# A minibinder against the putative nuclease HARBI1 from Pleurodeles waltl

Target sequence: MLASGSFQTTCALVSGISQPSFSAFLPKVLDAIISLTLRHICFPNTQQKQQETKQGFYQIHGFPHVLGAIDCTHVRIVPPAATKHLYRNRKHTHSINVQAIVDHRGFITNIMAKYPGSVHDSFIFRHCTINQHFQDGRYGNGLLVADQGYGIQPWIMTPFANPSTASERAYNEAHRRTGTIVERTFGIL

Starting binder: MSEKELKKHFRKKLKENYSEVFDDTDPIFRGMSKEEREELFEKHFERNFKNYLWFLEYLEEER

The two are predicted to dock like this:
Amino acid sequence: MLASGSFQTTCALVSGISQPSFSAFLPKVLDAIISLTLRHICFPNTQQKQQETKQGFYQIHGFPHVLGAIDCTHVRIVPPAATKHLYRNRKHTHSINVQAIVDHRGFITNIMAKYPGSVHDSFIFRHCTINQHFQDGRYGNGLLVADQGYGIQPWIMTPFANPSTASERAYNEAHRRTGTIVERTFGIL
Amino acid sequence: MSEKELKKHFRKKLKENYSEVFDDTDPIFRGMSKEEREELFEKHFERNFKNYLWFLEYLEEER
């Protein structure tokens, strides 16, 4: 529920209620949906859950040891007046830069929605709790699939910028299929 | 191609991802020394190369 416009459209379609009546009902429904969503957000933290996730990604594209696909999206906001410049992104709109990790099924397993739109994806990941847990060794040989600009931590799996062999192109295609999962999740949000 | 030759090629290709970001003006590397950036790249490369070798085995088995 991070894209308010998409959420309102979805709720209206499901409820069948007129927009004025639905608008009065929306805050309570939104609170309930957020609460339920947060209860189910859990990065795989046991060996069993990690193995299930790795197996799921492996079945999709043959990448072993993948625990999630990670990406960022900008969610537009009306910024606070005193700090408006902090929320300005590269496209000169005001946003929050939201990081999410999804599993092989497209379920969100981690979300970070506190950085202004001026903050780059690599900074967000470098300073997030999940990165610290990887650094602490909690996930063993686990990996996150990320786009090229995300950073160079050892557990970050990026595509080739300039693939030149058939194997490199196949690798990039598998990487793209994995990344499409998180893009679909962002499209729902 | 031998594993040694493949490793050399993979390192070259992976480094191309970051050729424009090995300076202090890039937000990815801001606040890191040149030595820190090179060390981090080497760890990233080693882990990604191992995963690439496993992926090549997957392609062979999925024929």

The site centred on a long target loop, roughly G151 to T165, with P64 and H65 nearby and helices contributing Y58, S122 to H127, and S167 to A174. The 63-residue binder met it with two helices and their connecting loop. All structures and binding outcomes here were computed, not measured. Each trial mutated the best design so far, called the reference.

## The second helix and its surroundings

Trial 1 changed W to E at position 54, in the second helix. In this variant, the predicted interaction with the target was strengthened. The tryptophan had rested against target P64 and H65; the glutamate kept P64 and hydrogen-bonded to H65. A polar partner apparently suited that histidine better than a bulky ring. This became the reference.

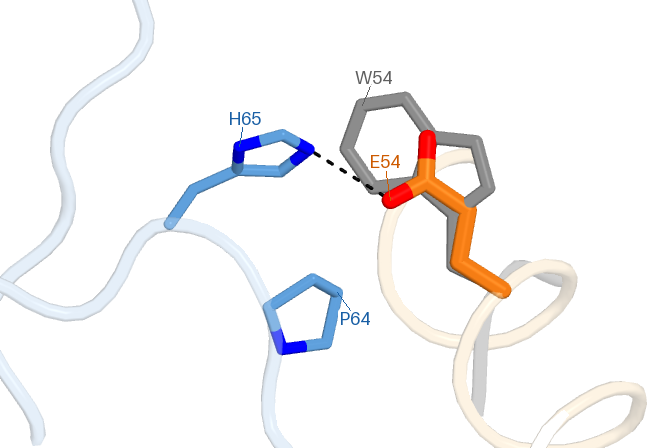
W to E at position 54 beside target P64 and H65, with the old side chain gray, the new one orange and target residues blue. Dashes in these pictures mark polar contacts in a single prediction; the discussion ignores those that don't recur across predictions.

Trial 2 changed F to Q at position 55, next along the helix. For this binder, the mutation was predicted to hinder binding severely. The phenylalanine had nestled among target F63, A170, Y171 and A174, a hydrophobic patch that a polar amide would probably fill poorly. The variant could not be placed reliably, so its contacts were unknown.

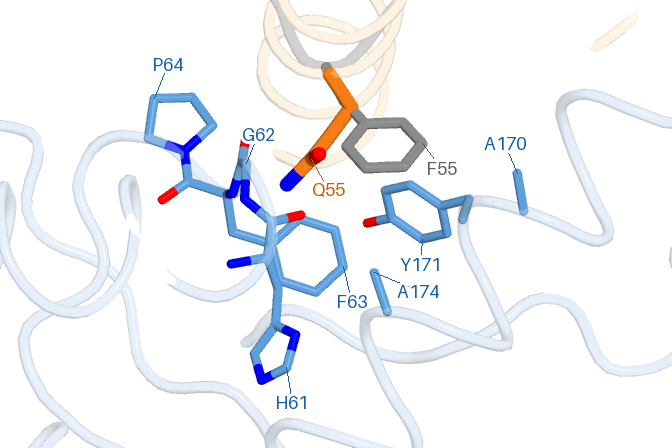
F to Q at position 55, overlaid on the earlier pose, near target F63, A170, Y171 and A174.

Trial 3 combined Y to H at position 18, in the first helix, with R to E at position 47. The computed effect was strongly unfavorable for binding. Binder Y18 had touched target I152 and hydrogen-bonded to T158, while binder R47 had bonded to the target backbone at N141 and G142. No trustworthy pose emerged, and this trial could not apportion the blame.

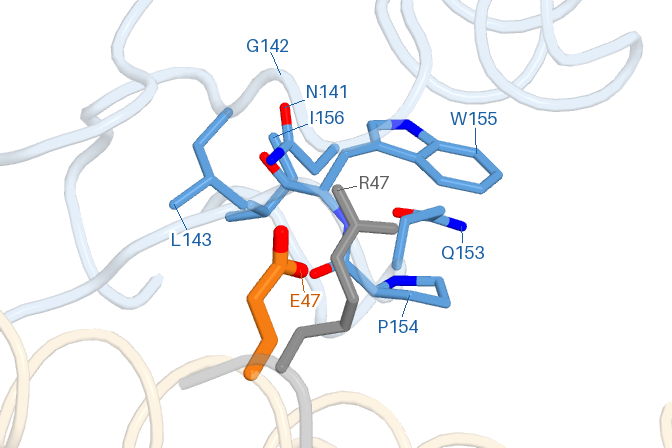
R to E at position 47, overlaid on the earlier pose, near target N141, G142 and P154.

## The first helix along the target loop

Trial 4 changed F to Y at position 10 and N to Q at position 17, both in the first helix. The predicted effect was stronger binding. The tyrosine stayed against target F160. The longer glutamine kept the asparagine's hydrogen bonds to the target backbone at P159 and A161 and also reached Q148, while binder K13 gained a salt bridge to target E168. Neither mutation could be credited alone; both entered the reference.

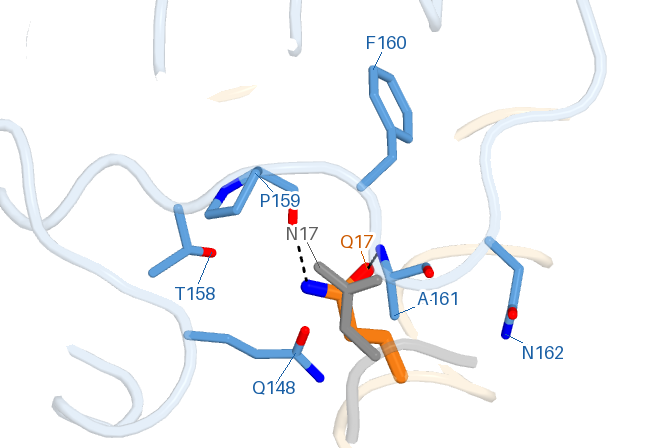
N to Q at position 17, with target Q148, P159, F160 and A161.

Trial 5 changed Q to V at position 17, I to W at position 28 in the loop, and Y to L at position 58 in the second helix. Relative to the reference, predicted binding deteriorated. Valine lay against target T158, F160 and A161 but could not supply the amide's hydrogen bonds, one plausible cost. The tryptophan made a backbone hydrogen bond to target R126, which isoleucine had only grazed, and the leucine traded target H61 and G62 for P64. The reference stood.

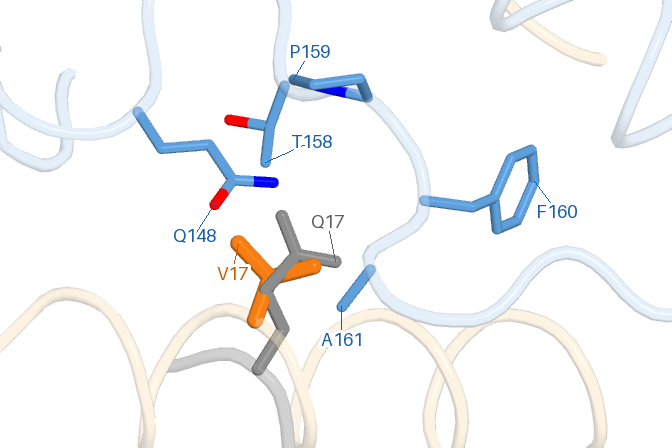
Q to V at position 17, with target Q148 and T158 to A161.

Trial 6 changed H to R at position 9 in the first helix, and L to K at position 40 and E to R at position 62 in the second. Together they were predicted to stabilize the complex. The pose shifted. Where histidine had hydrogen-bonded to target E168, arginine formed a salt bridge and also bonded to S164. Binder R62 reached target Y58, whereas the glutamate had lacked a steady partner, and position 40 gave up target I152. Binder K13 moved over to target T158 and P159. The long cationic side chains may have secured both ends of the site, though none was tested alone. All three mutations were carried forward.

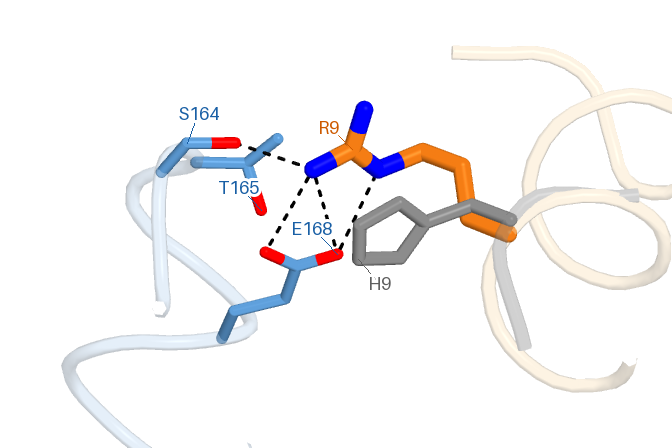
H to R at position 9, with the old binder overlaid on the new pose, near target S164 and E168.

## Around target G151, P154 and Y58

Trial 7 paired V to Q at position 21, in the first helix, with R to E at position 47. The modelled interaction was essentially preserved. Valine had touched target S122, G149 and G151; glutamine retained only G151. At position 47, either side chain leaned on target P154. The lost contacts seemed to matter little, and the reference was kept.

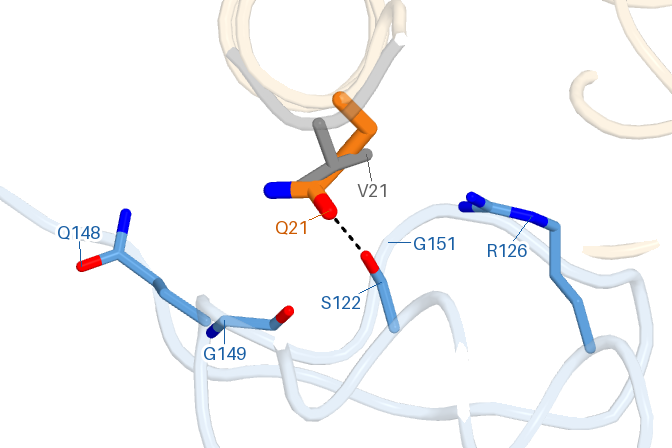
V to Q at position 21, with target S122, G149 and G151.

Trial 8 paired R to E at position 47 with Y to M at position 58. For this binder, the pair was about binding-neutral in the prediction. The glutamate again met target P154. Methionine kept the tyrosine's contacts with target Y58 and P64 but lost H65, so a flexible hydrophobic chain apparently could stand in for the ring. Neither mutation was adopted.

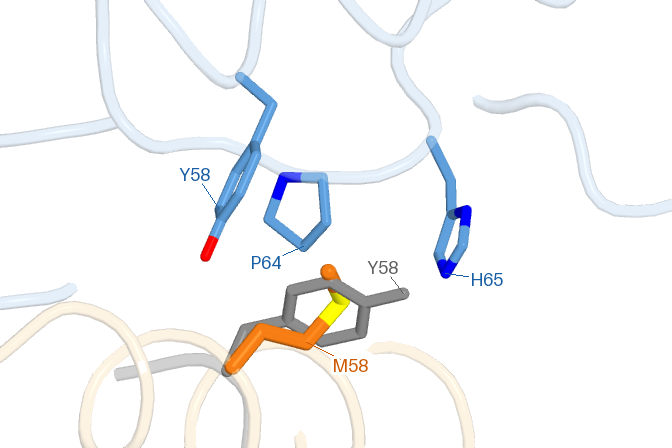
Y to M at binder position 58, with target Y58, P64 and H65.

Trial 9 combined K to L at position 13, in the first helix, with Y to M at position 58. The computed effect was unfavorable for binding. Lysine had hydrogen-bonded to the side chain and backbone of target T158 and touched P159 and F160; leucine kept only F160. The methionine made the same contacts as in trial 8, where it was tolerated, so losing the lysine's amino group was the likelier cause.

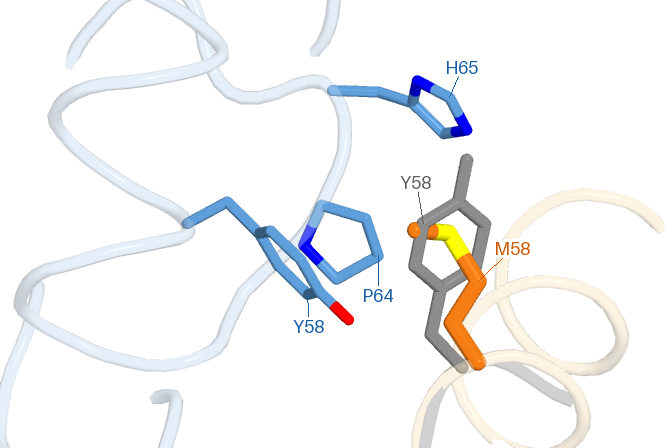
Y to M at binder position 58 in trial 9, beside target Y58, P64 and H65.

Trial 10 changed only R to E at position 47. Binding was predicted to become neither stronger nor weaker, and the reference stayed. Both side chains rested on target P154, a contact that presumably needed aliphatic carbons more than a particular charge. That cast suspicion on position 18 in trial 3, although binder R47 had then been making backbone hydrogen bonds that it no longer made.

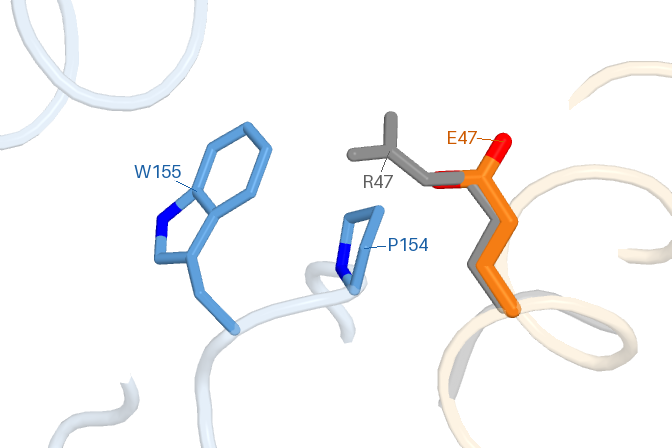
R to E at position 47, with target P154 and W155.

## The binder loop and target F123 to H127

Trial 11 changed D to E at position 26, in the loop, and L to F at position 56, in the second helix. Against the reference, predicted binding declined. The aspartate had touched target F123, salt-bridged to R126 and hydrogen-bonded to H127. Glutamate merely brushed S122, suggesting that reach mattered as well as charge. Phenylalanine kept the leucine's contact with target S167, but the pose shifted and binder K13 left target T158.

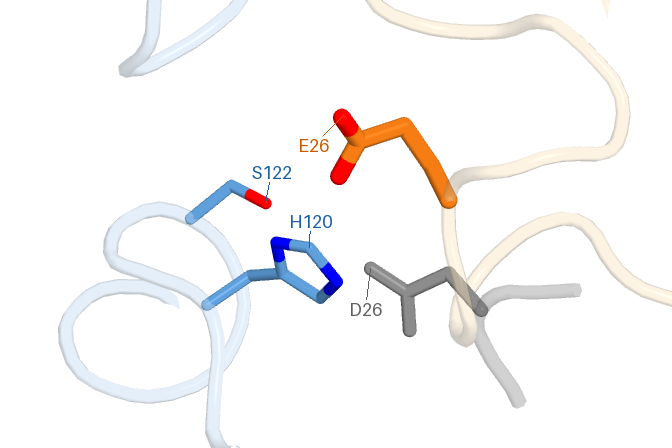
D to E at position 26, with the old binder overlaid on the new pose, near target H120 and S122.

Trial 12 changed Q to Y at position 17, D to N at position 26 and F to I at position 29. These were predicted to destabilize the complex greatly. Tyrosine lay along target T158, P159 and A161 without the glutamine's hydrogen bond to T158. In the loop, the uncharged asparagine lost the aspartate's partners and isoleucine lost the phenylalanine's hold on target R126. Release of the loop probably contributed, though the mutations were not separated.

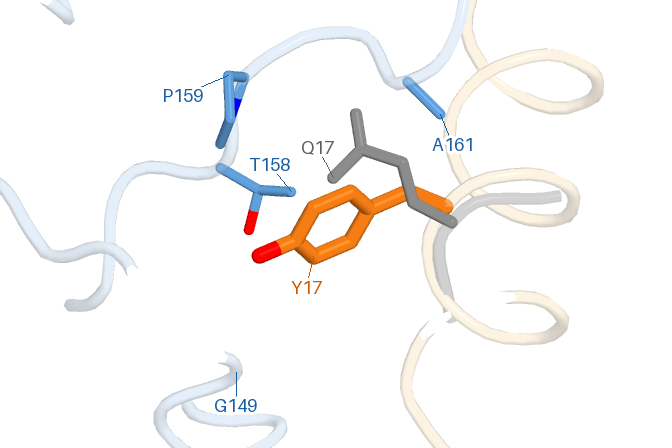
Q to Y at position 17, with the old binder overlaid on the new pose, near target T158, P159 and A161.

## The two helices around target T158 and F160

Trial 13 changed Y to W at position 10 and R to M at position 62. In this variant, the modelled interaction was greatly weakened. Tryptophan kept target F160 and added Y171, but methionine lost the arginine's contact with target Y58. The pose shifted, taking binder K13 off target T158 and P159. The bigger ring, the missing guanidinium, or both could have been responsible.

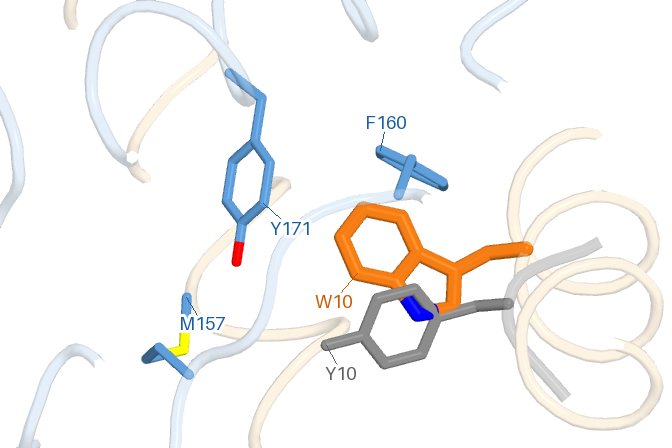
Y to W at position 10, with target M157, F160 and Y171.

Trial 14 changed Y to L at position 10 and R to K at position 62. The pair was predicted to hinder binding badly. Leucine still touched target F160, yet lysine had no steady contact with target Y58, and binder K13 again left T158 as the pose moved. Arginine's flat guanidinium may suit an aromatic partner in a way that charge alone does not, but position 10 had changed in both trials.

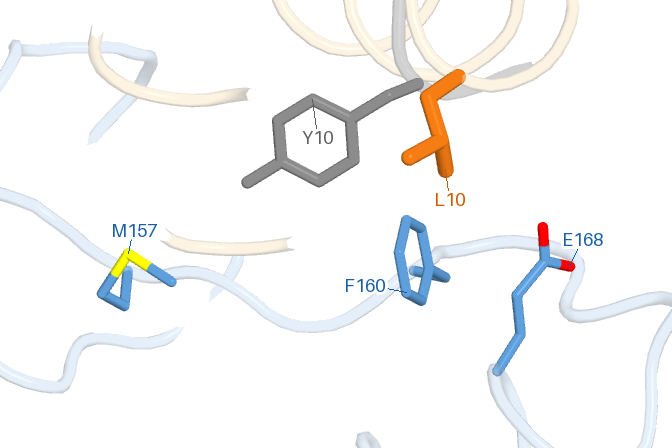
Y to L at position 10, with target M157, F160 and E168.

Trial 15 changed Q to E at position 17 and N to K at position 48, in the second helix. The computed effect on binding was unfavorable. Glutamate exchanged the hydrogen bond to target T158 for one to the A161 backbone. Lysine kept the asparagine's bond to the target backbone at I156, swapped Q153 for G151 and touched I152. Binder L14, V21 and D26 lost contacts too. Neutral amides, which both donate and accept hydrogen bonds, may have fitted this backbone better.

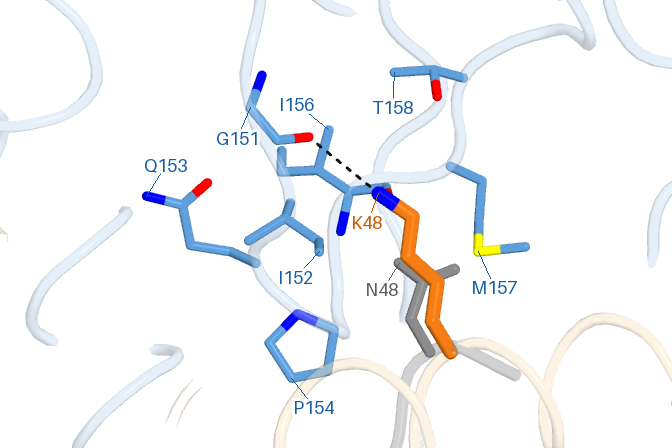
N to K at position 48, with target G151, I152, Q153 and I156.

## What the target wanted

The best design was that of trial 6, with a confidently modelled interface and far better predicted binding than the start. It carried R9, Y10, Q17, K40, E54 and R62.

Final binder: MSEKELKKRYRKKLKEQYSEVFDDTDPIFRGMSKEEREEKFEKHFERNFKNYLEFLEYLEERR

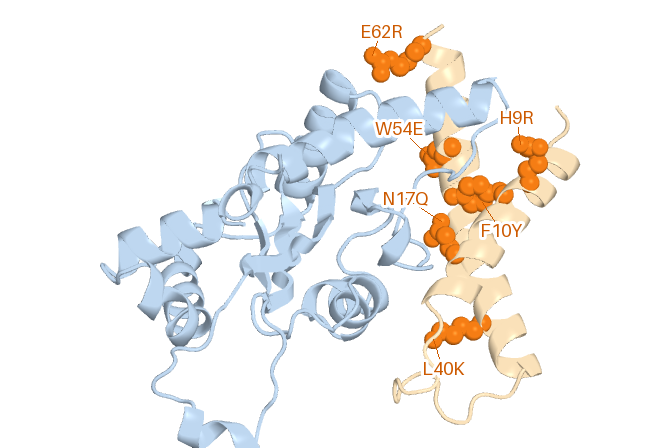
The final complex, with the target pale blue, the binder pale orange and side chains that differ from the start as orange spheres.

The predictions favored hydrophobic anchors surrounded by well-placed polar groups. The clearest anchor was binder F55, against target F63, A170, Y171 and A174; binder Y10 and Y52 covered target F160, and Y18 met target I152. Among polar residues, they favored binder E54 for target H65, R9 for target E168, K13 and Q17 for target T158, N48 for the target loop's backbone, D26 for target R126 and H127, and R62 for target Y58. Most of these preferences were inferred from combined mutations.

Binder position 47 tolerated either charge in the final pose, and positions 21 and 58 accepted glutamine and methionine. The predictions argued against a polar residue at 55 and, less directly, against hydrophobic replacements at 13 or 17, a longer or uncharged side chain at 26, and replacing Y10 and R62 together.